A nanobody against a LAMTOR3 homolog, one mutant at a time

The target is ragulator complex protein LAMTOR3 homolog isoform X1, from Gordionus sp. m RMFG-2023: MELENILKSFVTNHKNLHAIIYHDKEGIIILKAFDQAITENIITIDFLNIFNLSTHQINKIGMGDIKKLLITLKNYQIIQFNKDKVILTAIISKNSNMGFFLNLDEELNELSSLLQSFV

The starting nanobody is: QVQLQESGGGLVAAGGSLRLSCAASGNISGVLIYGWYRQAPGKERELVASILGKGLTDYADSVKGRFTISRDNAKNTVYLAMASLKPEDTAVYYCAAAEPDGIKSYDILEEDYGYWGQGTQVTVSS

This is the structural model for those sequences.
Amino acid sequence: MELENILKSFVTNHKNLHAIIYHDKEGIIILKAFDQAITENIITIDFLNIFNLSTHQINKIGMGDIKKLLITLKNYQIIQFNKDKVILTAIISKNSNMGFFLNLDEELNELSSLLQSFV
Amino acid sequence: QVQLQESGGGLVAAGGSLRLSCAASGNISGVLIYGWYRQAPGKERELVASILGKGLTDYADSVKGRFTISRDNAKNTVYLAMASLKPEDTAVYYCAAAEPDGIKSYDILEEDYGYWGQGTQVTVSS
């Protein structure tokens, strides 16, 4: 079983989900899957690192850790989920209701737990 | 200790259907992955399907679209629903389980499964 194949099937099975990326806090990719709507060149270390930079600023003002970071862009909607040592980033259609994806990470909790053991 | 017991094997005509069950018992709260393997006479044992957690599944290309792995957490049972069976599916089918400690990479291999059932025979007549 290749864990990346599980992610590929996951993306295929969720309408309006275009990418799922597991990465560390610095944006180093662990596993990824994306469909034809996403070109790989937009998935950069700088883009994935937004979660860590945002968390750093929130910590400076004493407001605790970010659980989820929701970003609405011109062409995409993005959720970054804090899974402790790993970050799960989802890229979603701009026209989709973000509410359908707010708990998407719960479907992947067991995979998230496994991947933390490798980081 | 985890114990696995397969059932539901038998003789079936080509084009038919069969559902295998794998009852898991013992200290199963630590099990992360269940898999179905099969071994035909004179062949190496091969992965058929696997399930991670609640429903993250993967299939061998030879069974994709015909077989479905699932689990019932209330019964601690893993199922393999087999449809459109072919004589080539004739084999002993094994249930296997892996804990996180046994998993060494992002490509989960047969040796990472620490627990195995005794197997159940499936025979598909031509």
């Amino acid at each position: 079983m290749e864990l990346e194949n599980i992610l590929k099937s996951f993306v295929t099975n969720h309408k309006n989900l275009h990418a799922i990326i597991y990465h560390d806090k610095e944006g180093i990719i662990i596993l990824k899957a994306f469909d034809q709507a996403i070109t790989e060149n937009i998935i950069t270390i700088d883009f994935l690192n937004i979660f860590n930079l945002s968390t750093h600023q929130i910590n400076k003002i004493g407001m605790g850790d970010i659980k989820k970071l929701l970003i609405t862009l011109k062409n995409y909607q993005i959720i970054q989920f804090n899974k402790d040592k790993v970050i799960l980033t989802a890229i979603i259609s701009k026209n989709s209701n973000m509410g359908f994806f707010l708990n998407l990470d719960e479907e992947l909790n067991e995979l998230s737990s496994l991947l933390q053991s490798f980081v | 200790q985890v114990q696995l017991q397969e059932s539901g094997g038998g003789l079936v005509a080509a084009g038919g259907s069969l559902r295998l069950s794998c009852a898991a018992s013992g200290n199963i709260s630590g099990v992360l992955i269940y898999g179905w393997y099969r071994q035909a006479p004179g062949k190496e044992r091969e992965l058929v399907a696997s399930i991670l957690g609640k429903g993250l599944t993967d299939y061998a290309d030879s069974v994709k679209g015909r077989f479905t792995i699932s689990r019932d957490n209330a019964k601690n049972t893993v199922y393999l629903a087999m449809a459109s069976l072919k004589p080539e599916d004739t084999a002993v089918y094994y249930c296997a389980a892996a804990e996180p400690d046994g998993i060494k990479s992002y490509d989960i291999l047969e040796e990472d499964y620490g627990y195995w059932g005794q197997g159940t025979q499936v025979t598909v007549s031509s």

All structures and binding effects here are predictions; nothing was measured. Numbering runs sequentially along each chain, without an antibody scheme.

The site combines the target's N-terminus, helical residues from L3 to N13 and E107 to F118, and strand residues I30 and L31. At the start, the binder's CDR2 leucines L52 and L56 meet target I6 and nearby hydrophobic residues, while binder L32 and I103 cover target L114. In CDR3, binder Y106 and I108 make backbone hydrogen bonds with target L3 and M1, respectively.

With D58K and I103L, or D58->K and I103->L as substitutions are written here, predicted affinity falls far below that of the starting design. Binder D58 originally rests against target M1, and I103 against target L114. The mutant has no reliable pose, and the charge reversal cannot be separated from the change in branching.

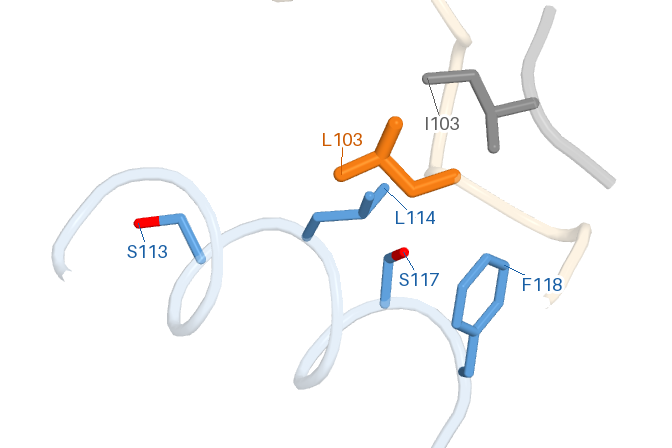
I103->L laid onto the earlier pose, with the old side chain gray, the new one orange, and target S113, L114, S117 and F118 blue. In every panel, a dashed line is a polar contact in that particular model; the description keeps to bonds found in a majority of the models.

For L56->D with D107->G, the computed call is far worse. In the current lead, binder L56 sits among target I6, F10 and L108, and D107 lies near target E2. The new contacts are uncertain, but burying a carboxylate in that oily patch is plausibly costly.

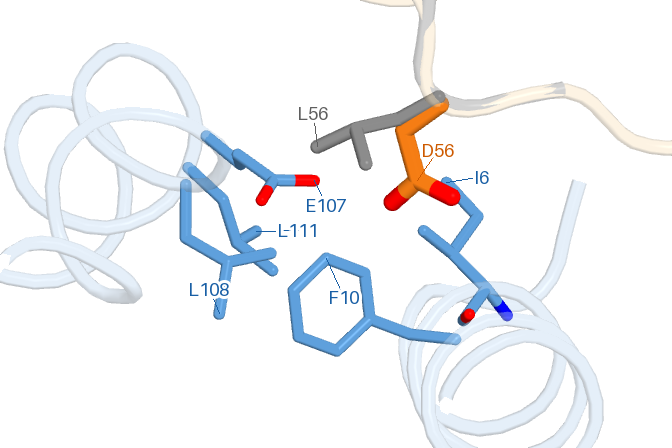
L56->D laid onto the earlier pose, near target I6, F10 and L108.

On this prediction, P100->R would make binding stronger, and it becomes the current lead. The CDR3 proline has no stable target partner, whereas the long arginine reaches target S113 with a hydrogen bond. Binder D58 also picks up target N5, although Y106 loses its backbone bond to target L3 and its contact with target L31.

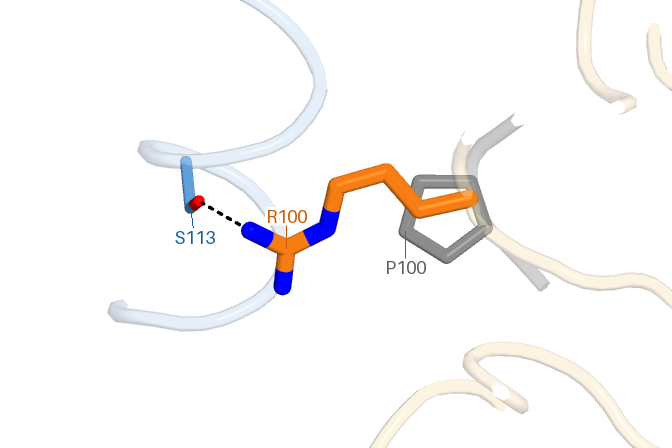
P100->R beside target S113.

Predicted affinity drops steeply with L32->D and K104->G. Binder L32, in CDR1, lies against target E110 and L114, while K104 only grazes target F118. The mutant cannot be placed with confidence, though an aspartate at 32 would likely lose hydrophobic contact and repel the glutamate.

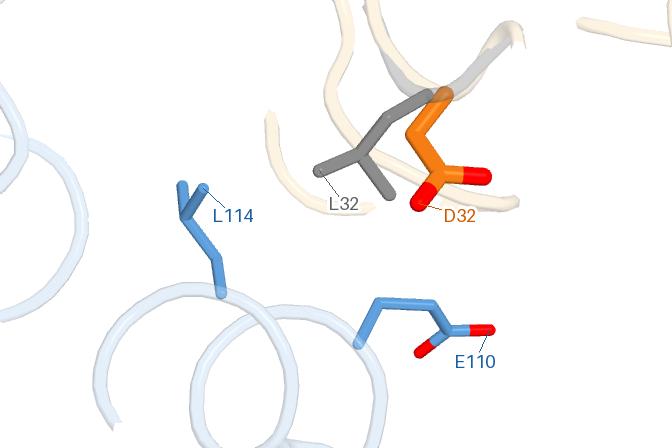
L32->D beside target E110 and L114.

L32->V with L52->Y is computed to be far worse. Both binder leucines contact target E110, with L32 also reaching target L114, and L52 target M1, I6 and L111. No dependable pose emerges. Valine may be too short, or the tyrosine hydroxyl may be hard to bury.

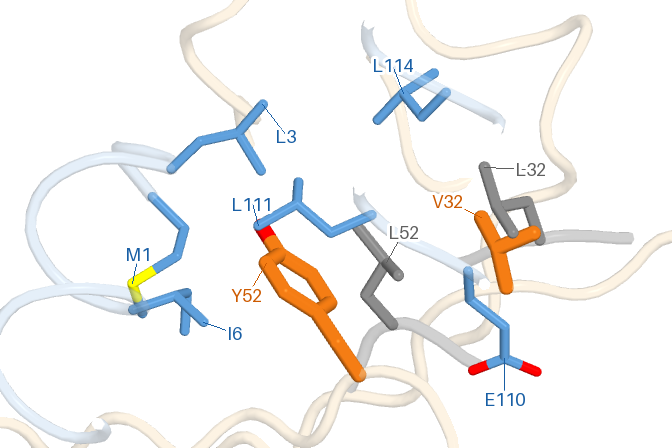
L52->Y and L32->V among target M1, L3, I6, E110, L111 and L114.

K104->F with S105->M would, as modelled, make binding much weaker. Both original CDR3 residues merely brush target F118, and the mutant's placement is uncertain, so the contacts do not explain the loss.

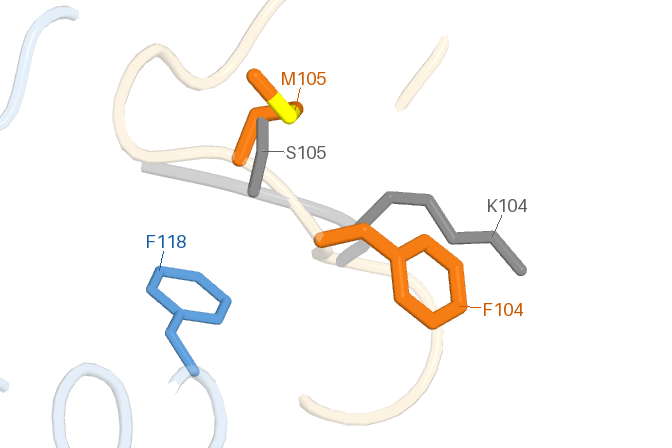
S105->M and K104->F near target F118.

Expected affinity diminishes with L52->I and G53->D. The isoleucine keeps target I6 but loses M1, E110 and L111, and the new aspartate sits against target E110. Poorer packing and charge repulsion could both contribute, even though binder Y106 regains its backbone bond.

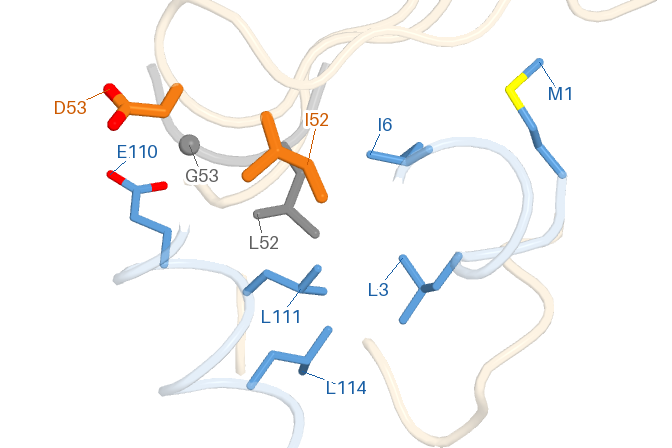
L52->I and G53->D near target M1, I6, E110 and L111.

For A98->V with Y113->F, the computed call is better, and both join R100 in the current lead. Neither CDR3 position holds a steady target contact before or after. Elsewhere, binder L47 gains target M1, L56 gains target F10, and D58 hydrogen-bonds to target S9. The effect may be indirect, through how the nanobody settles onto the site.

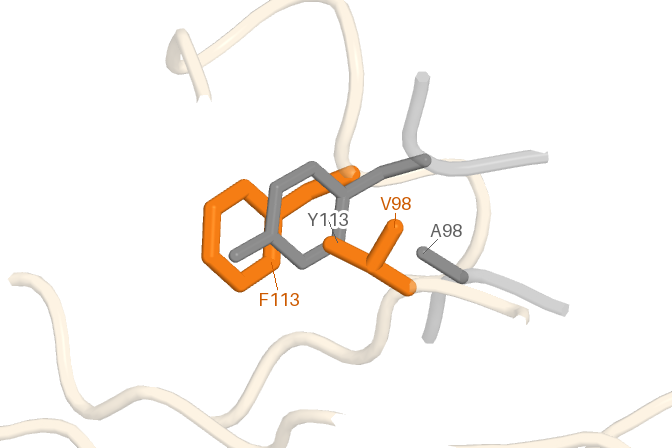
Y113->F and A98->V, with no target residue close enough to draw.

S50->M with S105->V is predicted to weaken binding greatly. Binder S50, in CDR2, touches target M1, while S105 skims target L3 and F118. Methionine might crowd the target's N-terminus, but without a trustworthy pose that remains a guess.

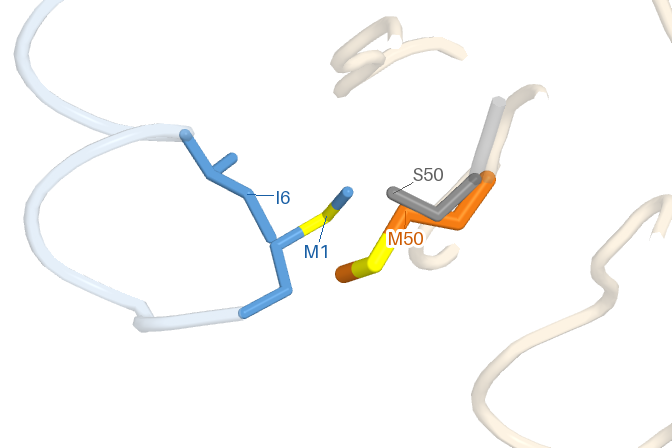
S50->M near target M1 and I6.

Modelled affinity falls sharply with R100->P and E111->S. Binder R100 hydrogen-bonds to target S113, including its backbone, and leans on target L114; proline does neither. Binder position 111 has no steady target contact either way. Given the earlier gain from P100->R alone, losing arginine is the likelier cause.

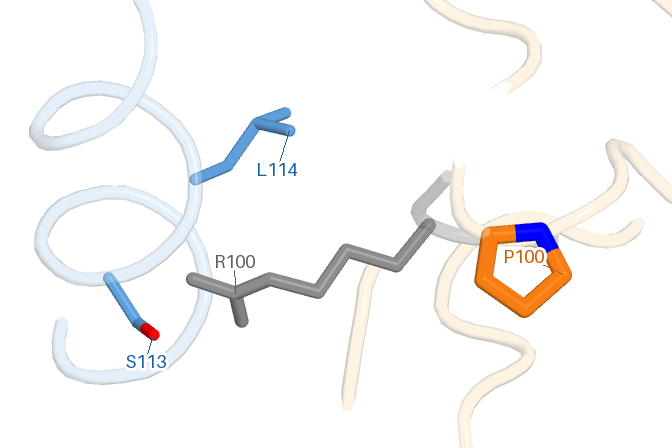
R100->P beside target S113 and L114.

I33->S with Y106->G comes out far worse in the prediction. Binder Y106 spans target I30, L31, L115 and F118 and bonds to the backbone of target L3, whereas glycine leaves only glancing contacts. In CDR1, serine nearly lets go of target M1. Both substitutions remove hydrophobic surface, so either could be responsible.

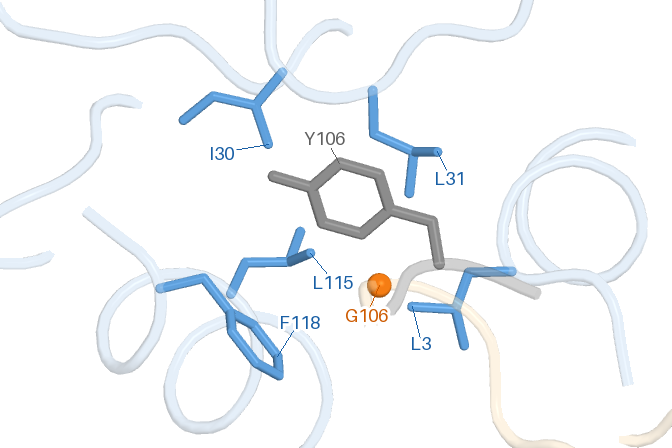
Y106->G among target L3, I30, L31, L115 and F118.

On this prediction, K54->R with L56->Y would make binding much weaker. Binder position 54 hardly reaches target E110 with either residue. The tyrosine keeps target I6 and F10 but trades L108 for a hydrogen bond to the backbone of target E107. Binder I33, L47 and S50 all lose target M1, suggesting a shift that new contacts elsewhere do not repay.

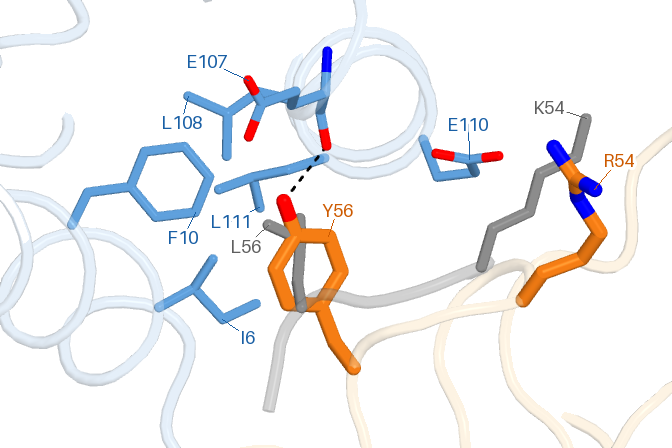
L56->Y and K54->R near target I6, F10, E107, L108 and E110.

Predicted affinity improves with L52->F and L109->P, and both enter the current lead. Where binder L52 now touches only target E110 and L111, phenylalanine adds M1, L3, I6 and L114. Binder K54 also gains a backbone hydrogen bond to target E110. The ring plausibly fills hydrophobic space between the target's two ends, though P109, with no steady target contact, may help by stiffening CDR3.

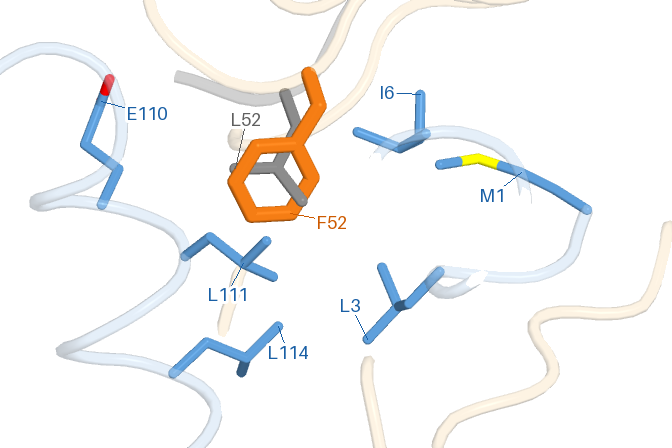
L52->F among target M1, L3, I6, E110, L111 and L114.

For Y106->P with D107->Y, the computed call is about the same, so the current lead stays. Proline keeps the backbone bond to target L3 and contact with F118, but gives up I30, L31 and L115. The new tyrosine replaces a like-charge pairing with target E2 by lying against target M1 and E2. The changes may offset each other, or the ring at 106 may matter less than its contacts suggest.

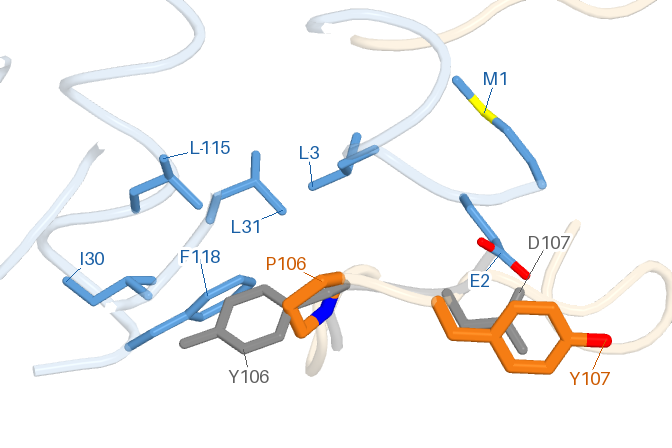
Y106->P and D107->Y near target M1, E2, L3, I30, L31, L115 and F118.

G55->T with D107->Y would leave predicted binding little changed, and neither is kept. Binder position 55 has no lasting target contact, and Y107 again meets target M1 and E2. Removing the like charge apparently buys little.

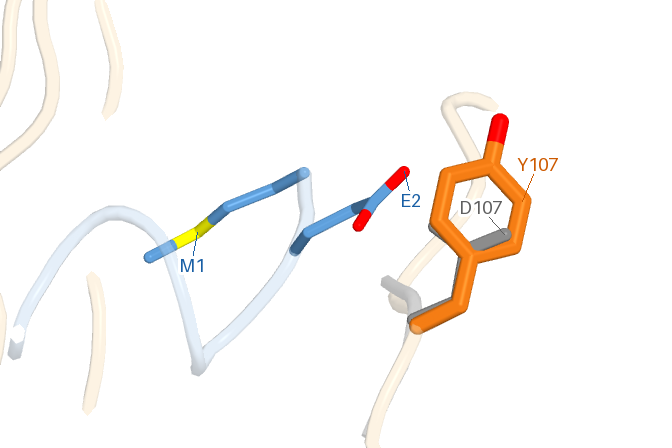
D107->Y beside target M1 and E2.

Expected affinity is roughly retained with S105->G and D107->R, and the current lead stands. Binder position 105 still grazes target L3 and F118, while arginine rests against target E2. Even an opposite charge brings no clear gain in this pairing, perhaps because water screens it.

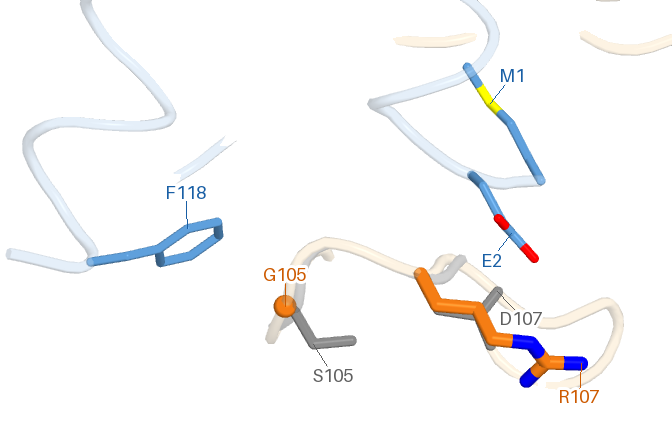
D107->R and S105->G near target M1, E2 and F118.

T57->S with D58->E is computed to be worse. Binder position 57 makes only faint contacts either way. The longer glutamate keeps target N5 but loses I6 and the hydrogen bond to S9, suggesting that aspartate's reach fits better.

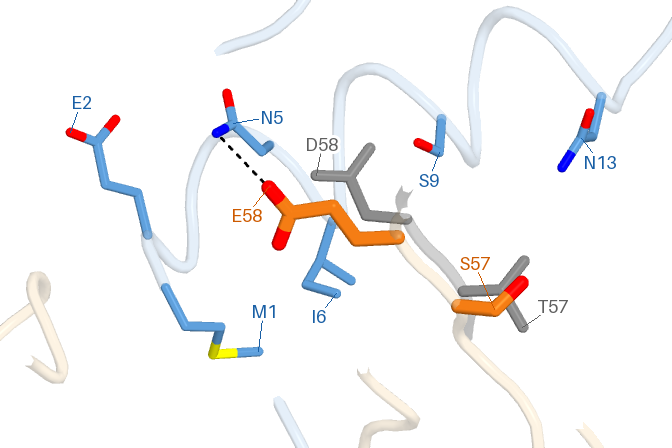
D58->E and T57->S near target N5, I6, S9 and N13.

The best design carries L52->F, A98->V, P100->R, L109->P and Y113->F. It has a confidently modelled interface and is predicted to bind far better than the start: QVQLQESGGGLVAAGGSLRLSCAASGNISGVLIYGWYRQAPGKERELVASIFGKGLTDYADSVKGRFTISRDNAKNTVYLAMASLKPEDTAVYYCAAVERDGIKSYDIPEEDFGYWGQGTQVTVSS

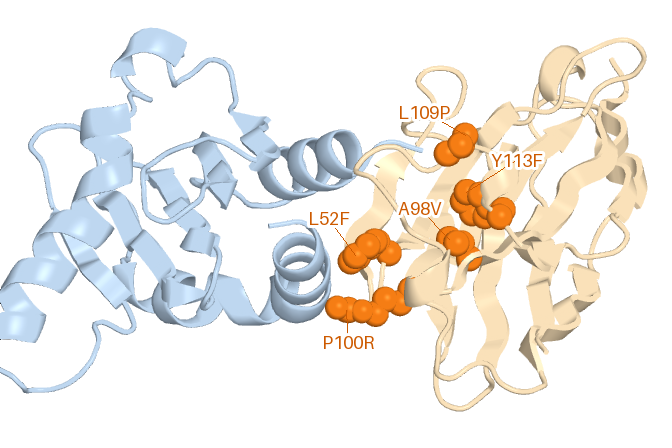
The final complex, with the target pale blue, the binder pale orange, and side chains that differ from the start as orange spheres.

The predictions favor a hydrophobic center in CDR2, with phenylalanine at binder 52 bridging the target's two ends and leucine at 56 against target I6, F10 and L108. Around it, they favor arginine at 100 for hydrogen bonds to target S113, the only gain isolated by a single substitution, and a short aspartate at 58 for target S9. Binder I33, L47, S50 and F113 surround target M1, I103 covers target L114, and the backbones of 106 and 108 pair with the target's N-terminus. Position 107 tolerates acidic, aromatic or basic side chains, and 106 accepts proline alongside Y107.

What the predictions disfavor is less certain, since it all comes from paired substitutions: acids at binder 32, 53 or 56, tyrosine at 52 or 56, extra bulk at 50 or 105, lysine or glutamate at 58, and stripping the side chains from 33 and 106 together.